Designing a nanobody against protein-L-isoaspartate O-methyltransferase

The surface this nanobody covers spans helices, loops and strands of protein-L-isoaspartate O-methyltransferase, a protein repair enzyme, here from Epsilonproteobacteria. Glutamates and aspartates are plentiful on it, mixed with basic and hydrophobic side chains.

The target sequence: MSKILADKIADYVELGPREYKAFCEIDRKYFVPAGFERKAYDITPLPLADDSTISSPLTIAKMTSYLELDDVDSVLEIGCGSGYQAAILSKIVRRVFTIDRICRLVEVAKERFKKLGLYNINVKCDDGRFGWRAYAPFDRILLSAYIEDMEKELLSQVKDDGFILAPVKVGNEQVITRFYKDGRKEMLEACEFVPVKKGVVK

The starting nanobody: QVQLQESGGGLVQPGGSLRLSCIASGRGLSFYAMGWFRQVPGKERTFVSGIEVVTRKTYYVNSVKGRFTISRDRAKNTVYLQMNSLKPEDTAVYYCAAKRGRFDDPYWGQGTQVTVSS

This is the structural model for those sequences.
């Protein structure tokens, strides 16, 4: 079933061998809400609690590709959500760190990672705008929600030759963008994400 | 640093074919787009064909549509231009281009000469 989804993704997104293998090995069925199991292998977004969504598999594949994960050791994700993006990353890089402001989502994701034997994922409930200083610097930081302005604190936690990948709102549209420590940006394609929110929800 | 190296140019008769290759090397090879431009002496460099790397969408200037085909081999970091039914007006230096973001200035190769004459 995961291979069927990986093949559907490959019709739209150029996947490298490691990305394709990750989508084959991580079964999206274990990350969807109860009642949505039959839609787990569709290429559409699904609802999640607290006005959140599970990104479509196409979006996850594109973000994974834009991260440039060859020879990358560590990735910090802001917006753990269901845990699906983190699970895909766990099959590609040595260490995954993921944060969500909604603690109930973190508890569910932690149990999913344990059940699936994904021991290279570290997850916590916190305000993701402050990163995860204890394990910084990271090779890559990924935001799974859009921002209007990049936080200097997050940039301080990426390695000198790394970058942050984030949707940024530009006028009435959002654009997936790479942000570098020296202020350089590389704008990629248009996208649709939920906004980054402040604080913690316990 | 990105380096682009073209090959496959040469002299060919009208109606003939050539296949250009462009190999990318260095760091930061996850481009948004790659493509081909051409330049006739005394004129500006003009767009010929392009490919969006992740989505695989392709683009062609009208004068080459149906005759030229752009393709990419991800494993070899190589983009190709198959040029069929060549005409004398296709004579130019052909340059490979690659850019990391939609609005970034491209990296350029050094060019390869294509000459179409009897």
């Amino acid at each position: 079933m995961s291979k069927i989804l990986a093949d559907k993704i490959a019709d739209y997104v150029e996947l490298g061998p490691r990305e394709y293998k990750a989508f084959c090995e991580i079964d999206r069925k274990y990350f969807v809400p109860a009642g949505f199991e039959r839609k787990a292998y569709d290429i559409t977004p699904l609802p999640l609690a607290d006005d959140s969504t599970i990104s479509s598999p196409l979006t996850i594949a594109k973000m994974t590709s834009y991260l440039e994960l060859d020879d990358v050791d560590s990735v910090l994700e802001i917006g753990c959500g269901s845990g699906y993006q983190a699970a895909i990353l766990s099959k590609i890089v040595r260490r995954v760190f993921t944060i969500d402001r909604i603690c109930r989502l973190v508890e569910v994701a932690k149990e999913r990672f344990k059940k699936l034997g994904l021991y290279n994922i570290n997850v916590k409930c916190d305000d993701g705008r402050f990163g995860w200083r204890a394990y910084a610097p990271f090779d890559r930081i990924l935001l799974s929600a859009y921002i209007e302005d990049m936080e200097k604190e997050l940039l301080s936690q990426v390695k000198d030759d790394g970058f942050i990948l984030a949707p940024v709102k530009v006028g009435n549209e959002q654009v997936i963008t790479r942000f570098y420590k020296d202020g350089r940006k590389e704008m990629l394609e248009a996208c649709e994400f939920v906004p980054v929110k402040k604080g913690v929800v316990k | 640093q990105v380096q682009l190296q073209e090959s496959g140019g040469g002299l060919v008769q009208p109606g003939g074919s050539l296949r250009l290759s462009c190999i990318a090397s260095g760091r930061g090879l996850s481009f948004y787009a790659m493509g081909w431009f051409r330049q006739v002496p005394g004129k500006e460099r003009t767009f010929v064909s392009g490919i969006e790397v992740v989505t695989r969408k392709t683009y062609y200037v009208n004068s080459v549509k149906g005759r030229f085909t752009i393709s990419r081999d991800r494993a070899k970091n190589t983009v190709y231009l198959q040029m069929n039914s060549l005409k004398p007006e296709d004579t130019a230096v052909y340059y490979c281009a690659a850019k990391r973001g939609r609005f970034d200035d491209p990296y350029w190769g050094q060019g390869t000469q294509v000459t179409v004459s009897s």

Structures and outcomes alike are computed, not measured: each effect rests on how a structure prediction model scores the interface. Numbering is sequential along each chain and follows no antibody scheme, and residues belong to the binder unless assigned to the target. Each candidate is built on and compared with the baseline, the best design so far.

1. What happens with V54→F + R100→E + R102→Y, in CDR2 and CDR3? The calculation strongly disfavors it, and no reliable complex emerges. In the baseline, V54 packs against the target's K62 and Y66, R100 forms salt bridges with target E68 and E186, and R102 makes a backbone hydrogen bond with target M187. A glutamate between two acids probably repels them, though three simultaneous mutations leave the cause open.

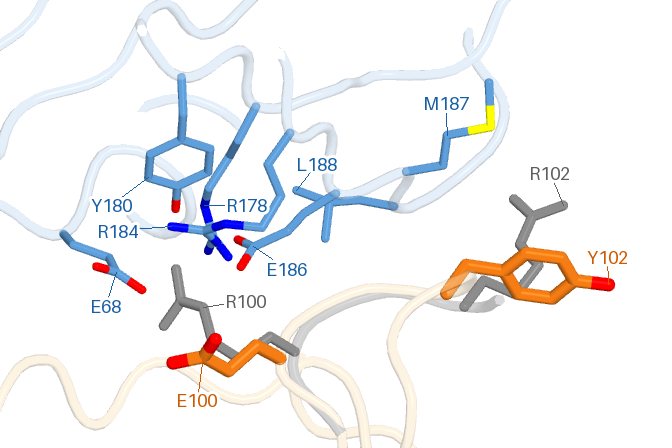
R102→Y and R100→E laid onto the baseline pose near target E68, E186 and M187, with old side chains gray, new ones orange and target residues blue. Only one of the repeated predictions is pictured each time, with dashes for its possible hydrogen bonds; the description keeps to bonds found in a majority of the models.

2. How does Y32→L + R102→G + D104→H fare? It is far inferior by the score, and the model cannot place it with confidence. Y32 in CDR1 ordinarily rests on the target's L188, while D104 in CDR3 sits near the like charge of target E186. Glycine may loosen the backbone that pairs with target M187, and leucine may fit less well than the aromatic ring.

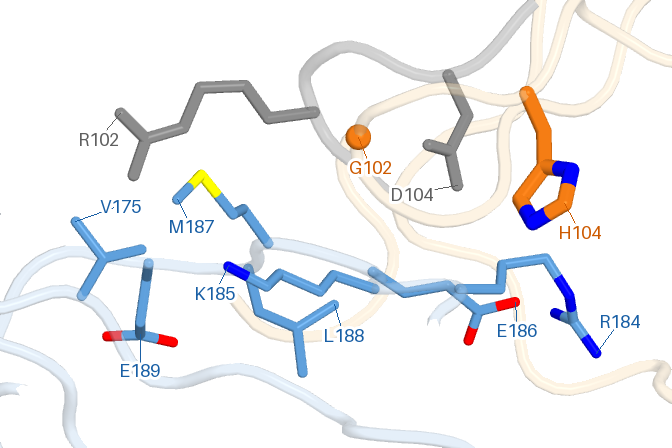
R102→G and D104→H laid onto the baseline pose beside target E186, M187 and L188.

3. What should we expect from S30→P + Y32→M + D104→N? The predicted effect is neutral, so the baseline stays. In CDR1, proline keeps serine's packing on target E68, and methionine keeps tyrosine's on target L188. Asparagine removes the like charge and only grazes the target's K185 and E186. Elsewhere, framework R72 gains a salt bridge with target E14 and R102 meets target V175, with no net benefit.

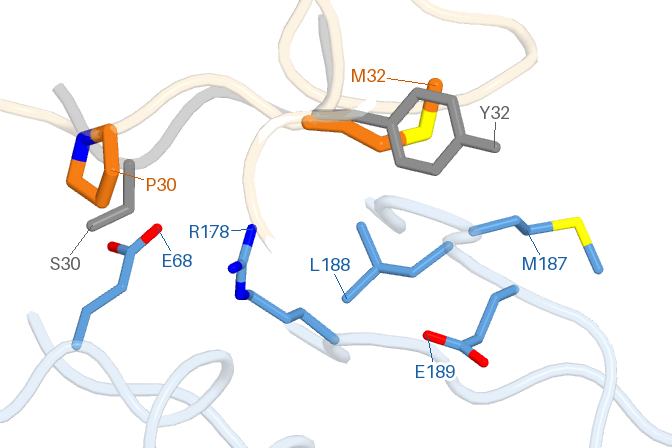
S30→P and Y32→M with target E68, R178 and L188.

4. Where does T55→V + R102→P + D104→E take us? By the model, this candidate is much less likely to bind, and its placement is uncertain. In the baseline, T55 of CDR2 only brushes target Y12 and E189, and D104 already carries a negative charge near target E186. Proline is a plausible culprit: it lacks an amide hydrogen and constrains the backbone just where R102 pairs with target M187.

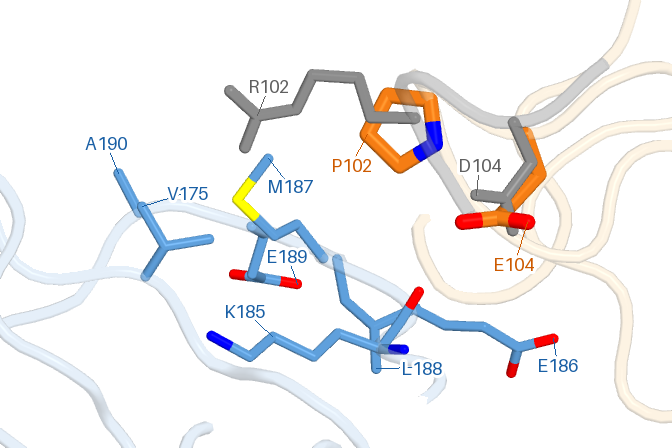
R102→P and D104→E with target V175, E186 and M187.

5. What does the single CDR2 mutation R56→Y do? Its predicted effect is strongly negative, leaving no dependable arrangement of the two chains. R56 hydrogen bonds to the backbone of target A10 and both packs and pairs its charge with target E14. The loss belongs to this one mutation, presumably because a stiff, neutral ring cannot reproduce arginine's flexible reach and hydrogen bonding.

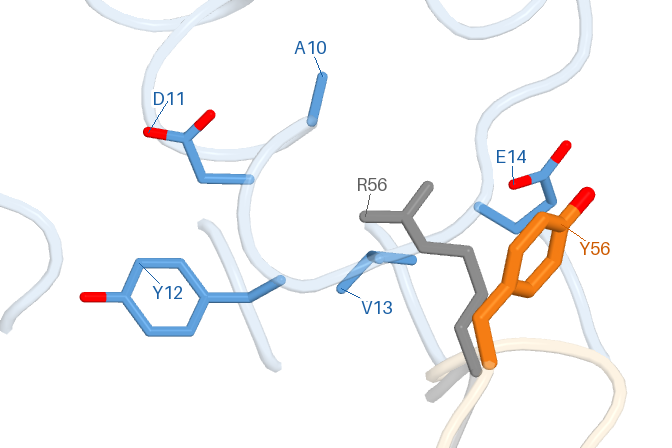
R56→Y laid onto the baseline pose beside target residues A10 through E14.

6. And T55→K + G101→N + D104→Y? This candidate is heavily disfavored by the calculation, with no convincing complex. T55 skims target Y12 and E189, G101 in CDR3 skims target M187 and L188, and D104 lies near target E186. Such light contacts do not explain the loss, although larger side chains could crowd the interface or reshape CDR3.

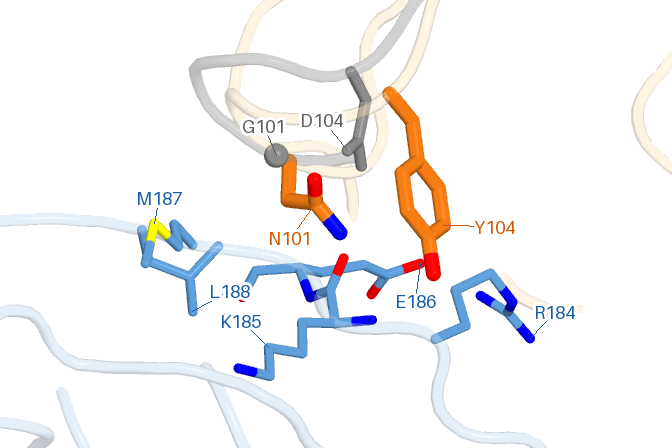
G101→N and D104→Y laid onto the baseline pose along target residues R184 through L188.

7. How does the model judge S30→M + R100→L + F103→S? It finds binding much less likely and settles on no clear orientation. Leucine cannot supply R100's salt bridges to target E68 and E186 or its hydrogen bond to target Y180. Shrinking F103 in CDR3, which lies against target M187, and enlarging S30 beside target E68 may add to the cost.

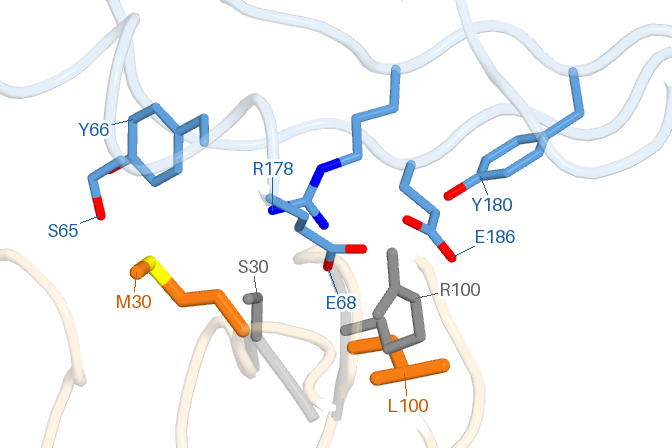
R100→L and S30→M laid onto the baseline pose near target E68, Y180 and E186.

8. What follows from G28→R in CDR1? The calculation favors it, and it becomes the baseline. Glycine hardly reaches target E68, whereas arginine hydrogen bonds to the backbone of target D161 and to target Y180, also packing against that tyrosine. The gain probably comes from a long hydrogen bond donor reaching surface that glycine leaves unused.

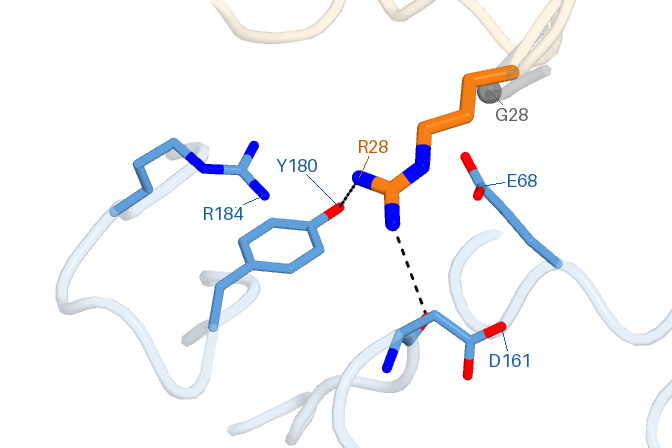
G28→R with target E68, D161, Y180 and R184.

9. What of R28→N + Y32→L + R100→Q? The candidate is far inferior by the score and cannot be positioned reliably. Asparagine is probably too short for R28's bonds to target D161 and Y180, and glutamine lacks the charge that R100 offers target E68 and E186. Leucine also replaces the ring lying on target L188, so the blame cannot be apportioned.

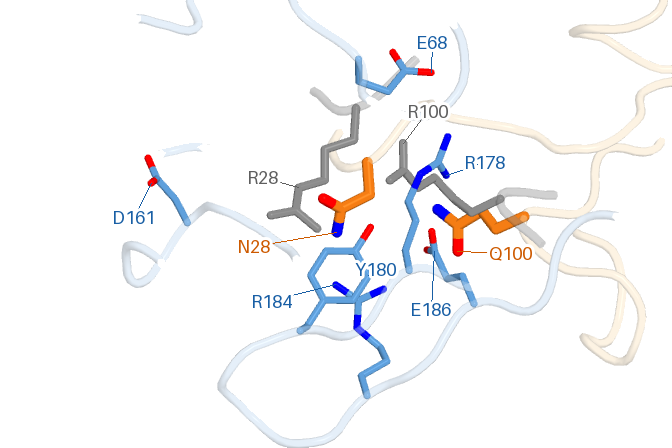
R100→Q and R28→N with target E68, D161, Y180 and E186.

10. Which way does V54→A + R100→Q move the prediction? The effect is sharply negative, and no trustworthy complex remains. V54 packs against the target's K62, S65 and Y66, and alanine would fill less of that space. Glutamine again removes the charge behind the salt bridges to target E68 and E186. Either loss could be responsible.

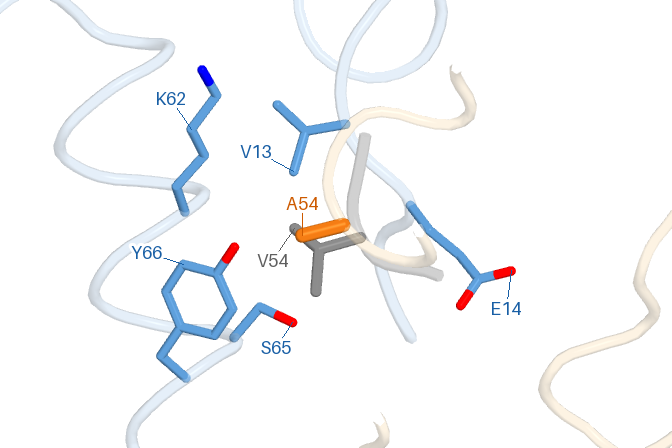
V54→A with target E14, K62, S65 and Y66.

11. How does S30→R + V54→L compare? It is superior by the score, and both mutations join R28 in the baseline. R30 keeps serine's packing on target E68, adding salt bridges to target E19 and D70 and a hydrogen bond to target S65. L54 retains valine's packing and its backbone bond to target E14, and also reaches target V13. R72 replaces R56 as the salt bridge partner of target E14, while R100 loses its bridge to target E68 and its closeness to target R178. Charge pairing and fuller packing may both contribute.

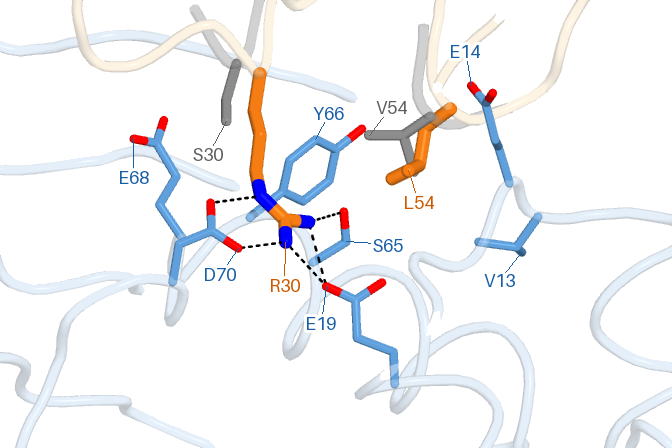
V54→L and S30→R with target V13, E19, S65 and D70.

12. What does D104→S do on its own? The calculation has no real preference, and the baseline keeps aspartate. Serine removes the negative charge near target E186 and makes only glancing contact with it. The apparent repulsion therefore seems to cost little.

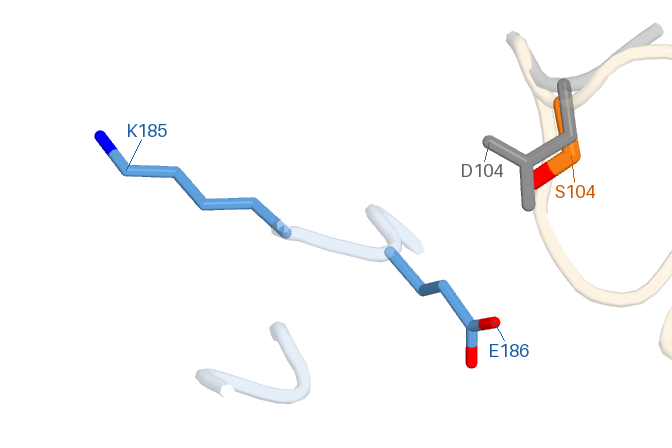
D104→S with target K185 and E186.

13. What comes of F103→Y? By the model, the candidate is about as likely to bind as the baseline, so phenylalanine stays. Both rings lie against target M187, and the added hydroxyl appears to find no partner.

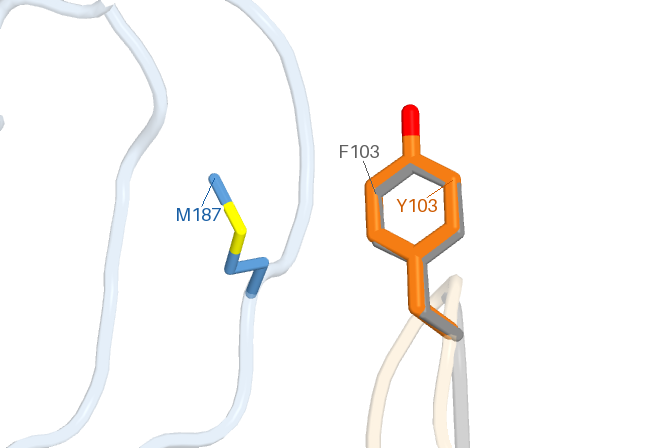
F103→Y with target M187.

14. Where does R28→Y + L54→Q land? It is level with the baseline by the score and is not kept. R28, which now bridges to target E68 and E186 and bonds to target Y180, gives way to a tyrosine that simply packs on target E68. Glutamine trades some of leucine's packing for a hydrogen bond to target S65, while still bonding to the backbone of target E14. R30 gains hydrogen bonds with target S65, E68 and R178, which may offset the losses.

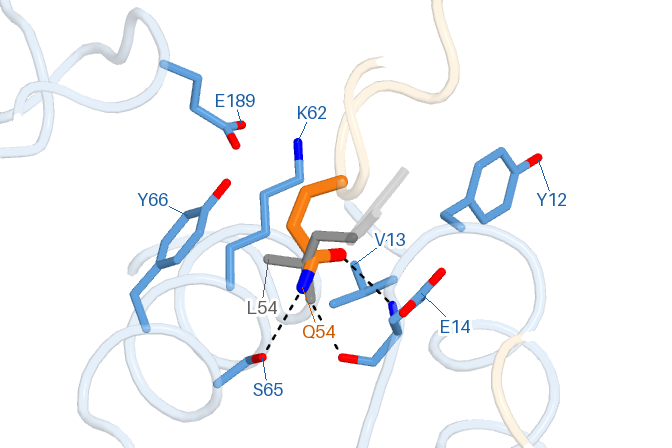
L54→Q with target V13, E14, S65 and Y66.

15. What is the verdict on R30→Y + R100→N? It is strongly disfavored by the calculation, which yields no credible placement. In the baseline, R30 pairs with target E19 and D70, and R100 with target E186. Both replacements are neutral, so lost attraction to these acids is a reasonable explanation.

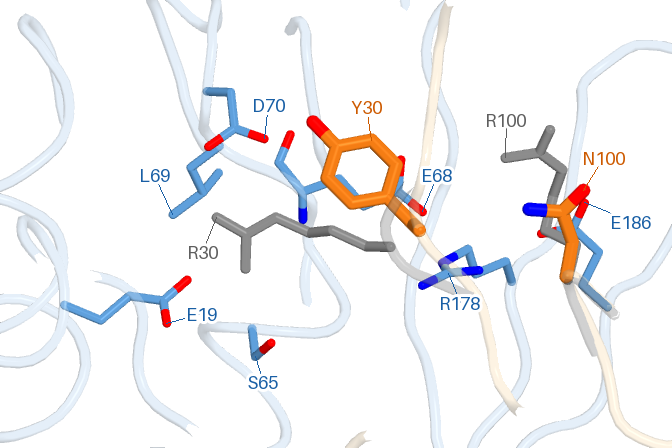
R30→Y and R100→N laid onto the baseline pose near target E19, D70 and E186.

16. How about L54→P + R100→L? The model rates it far less likely to bind and cannot orient it with any certainty. Proline could disrupt L54's backbone bond to target E14 and its packing among target V13, K62, S65 and Y66. Leucine at 100 cannot form the salt bridge to target E186, and the two effects are not separated.

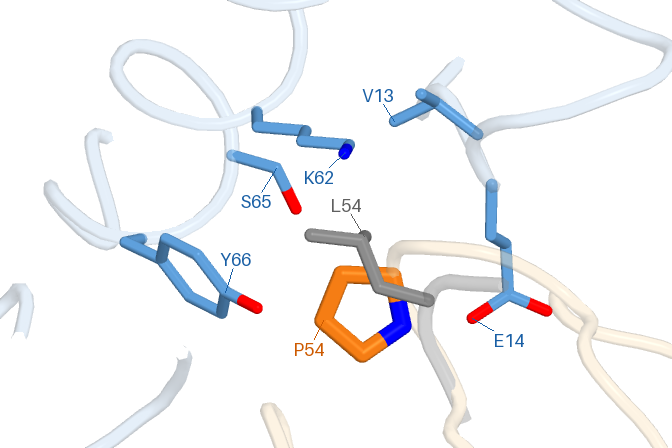
L54→P with target V13, E14, K62, S65 and Y66.

17. What do we get from L29→S + F31→A + T55→V? The predicted effect is positive, and all three mutations are kept. CDR1 positions 29 and 31 have no steady target contact before or after. V55, like threonine, only brushes target Y12 and K62, adding a light touch on target E189. Nearby, R27 gains a salt bridge to target D161. R28 bonds to that residue's backbone, gives up its bonds to target Y180 and E186, and exchanges one like-charged neighbor, target R178, for another, target R140. Direct contacts do not explain the gain, which may reflect a resettling of CDR1.

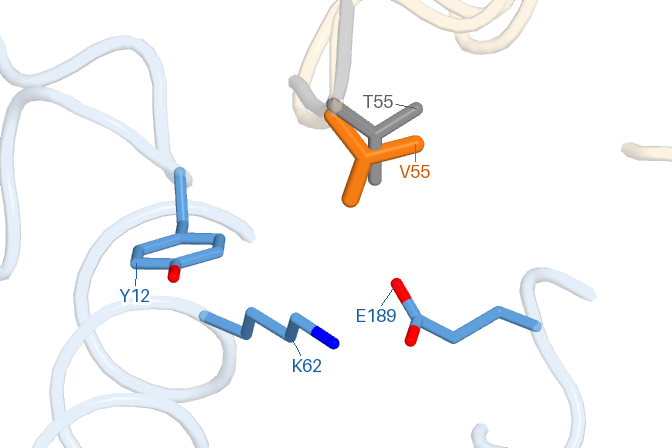
T55→V with target Y12, K62 and E189.

That candidate is the best design overall. It carries G28→R + L29→S + S30→R + F31→A + V54→L + T55→V, is far superior to the start by the score, and has a confidently predicted interface.

Its sequence: QVQLQESGGGLVQPGGSLRLSCIASGRRSRAYAMGWFRQVPGKERTFVSGIEVLVRKTYYVNSVKGRFTISRDRAKNTVYLQMNSLKPEDTAVYYCAAKRGRFDDPYWGQGTQVTVSS

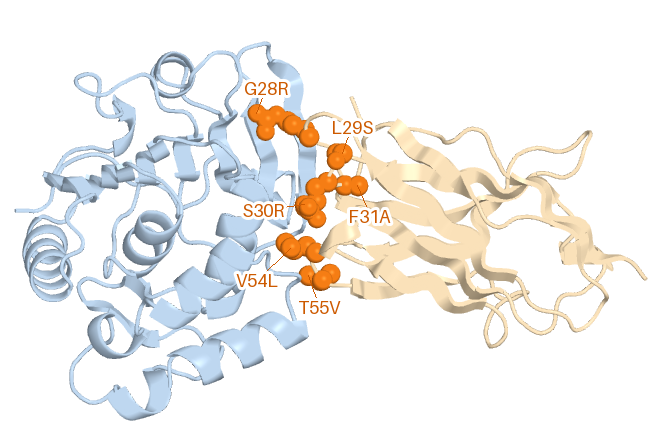
The whole final complex, with the target pale blue, the binder pale orange and side chains that differ from the start as orange spheres.

What, then, does this target want from a binder? The predictions favor arginines facing its acids and exposed backbone. In the final complex, R27 pairs with target D161, R28 with target E68, R30 and R72 with target E14, R100 with target E68 and E186, and R102 with target E173. R56 bonds to the backbone of target A10 and D11, and framework R74 to that of target L15. Partners shift between designs, so reach and positive charge may matter more than any single pairing.

Two backbone hydrogen bonds also carry the modelled interface, from position 54 to target E14 and from position 102 to target M187. Leucine suits position 54, although glutamine is tolerated alongside tyrosine at 28. Tyrosine or methionine at 32 covers target L188, and phenylalanine or tyrosine at 103 covers target M187. Removing the charge at 104 brings no predicted gain.

The predictions argue against tyrosine at 56 and against replacing R100 or R102. Every candidate lacking either of those two CDR3 arginines is strongly disfavored, though each also carries other mutations, so their individual importance remains an inference.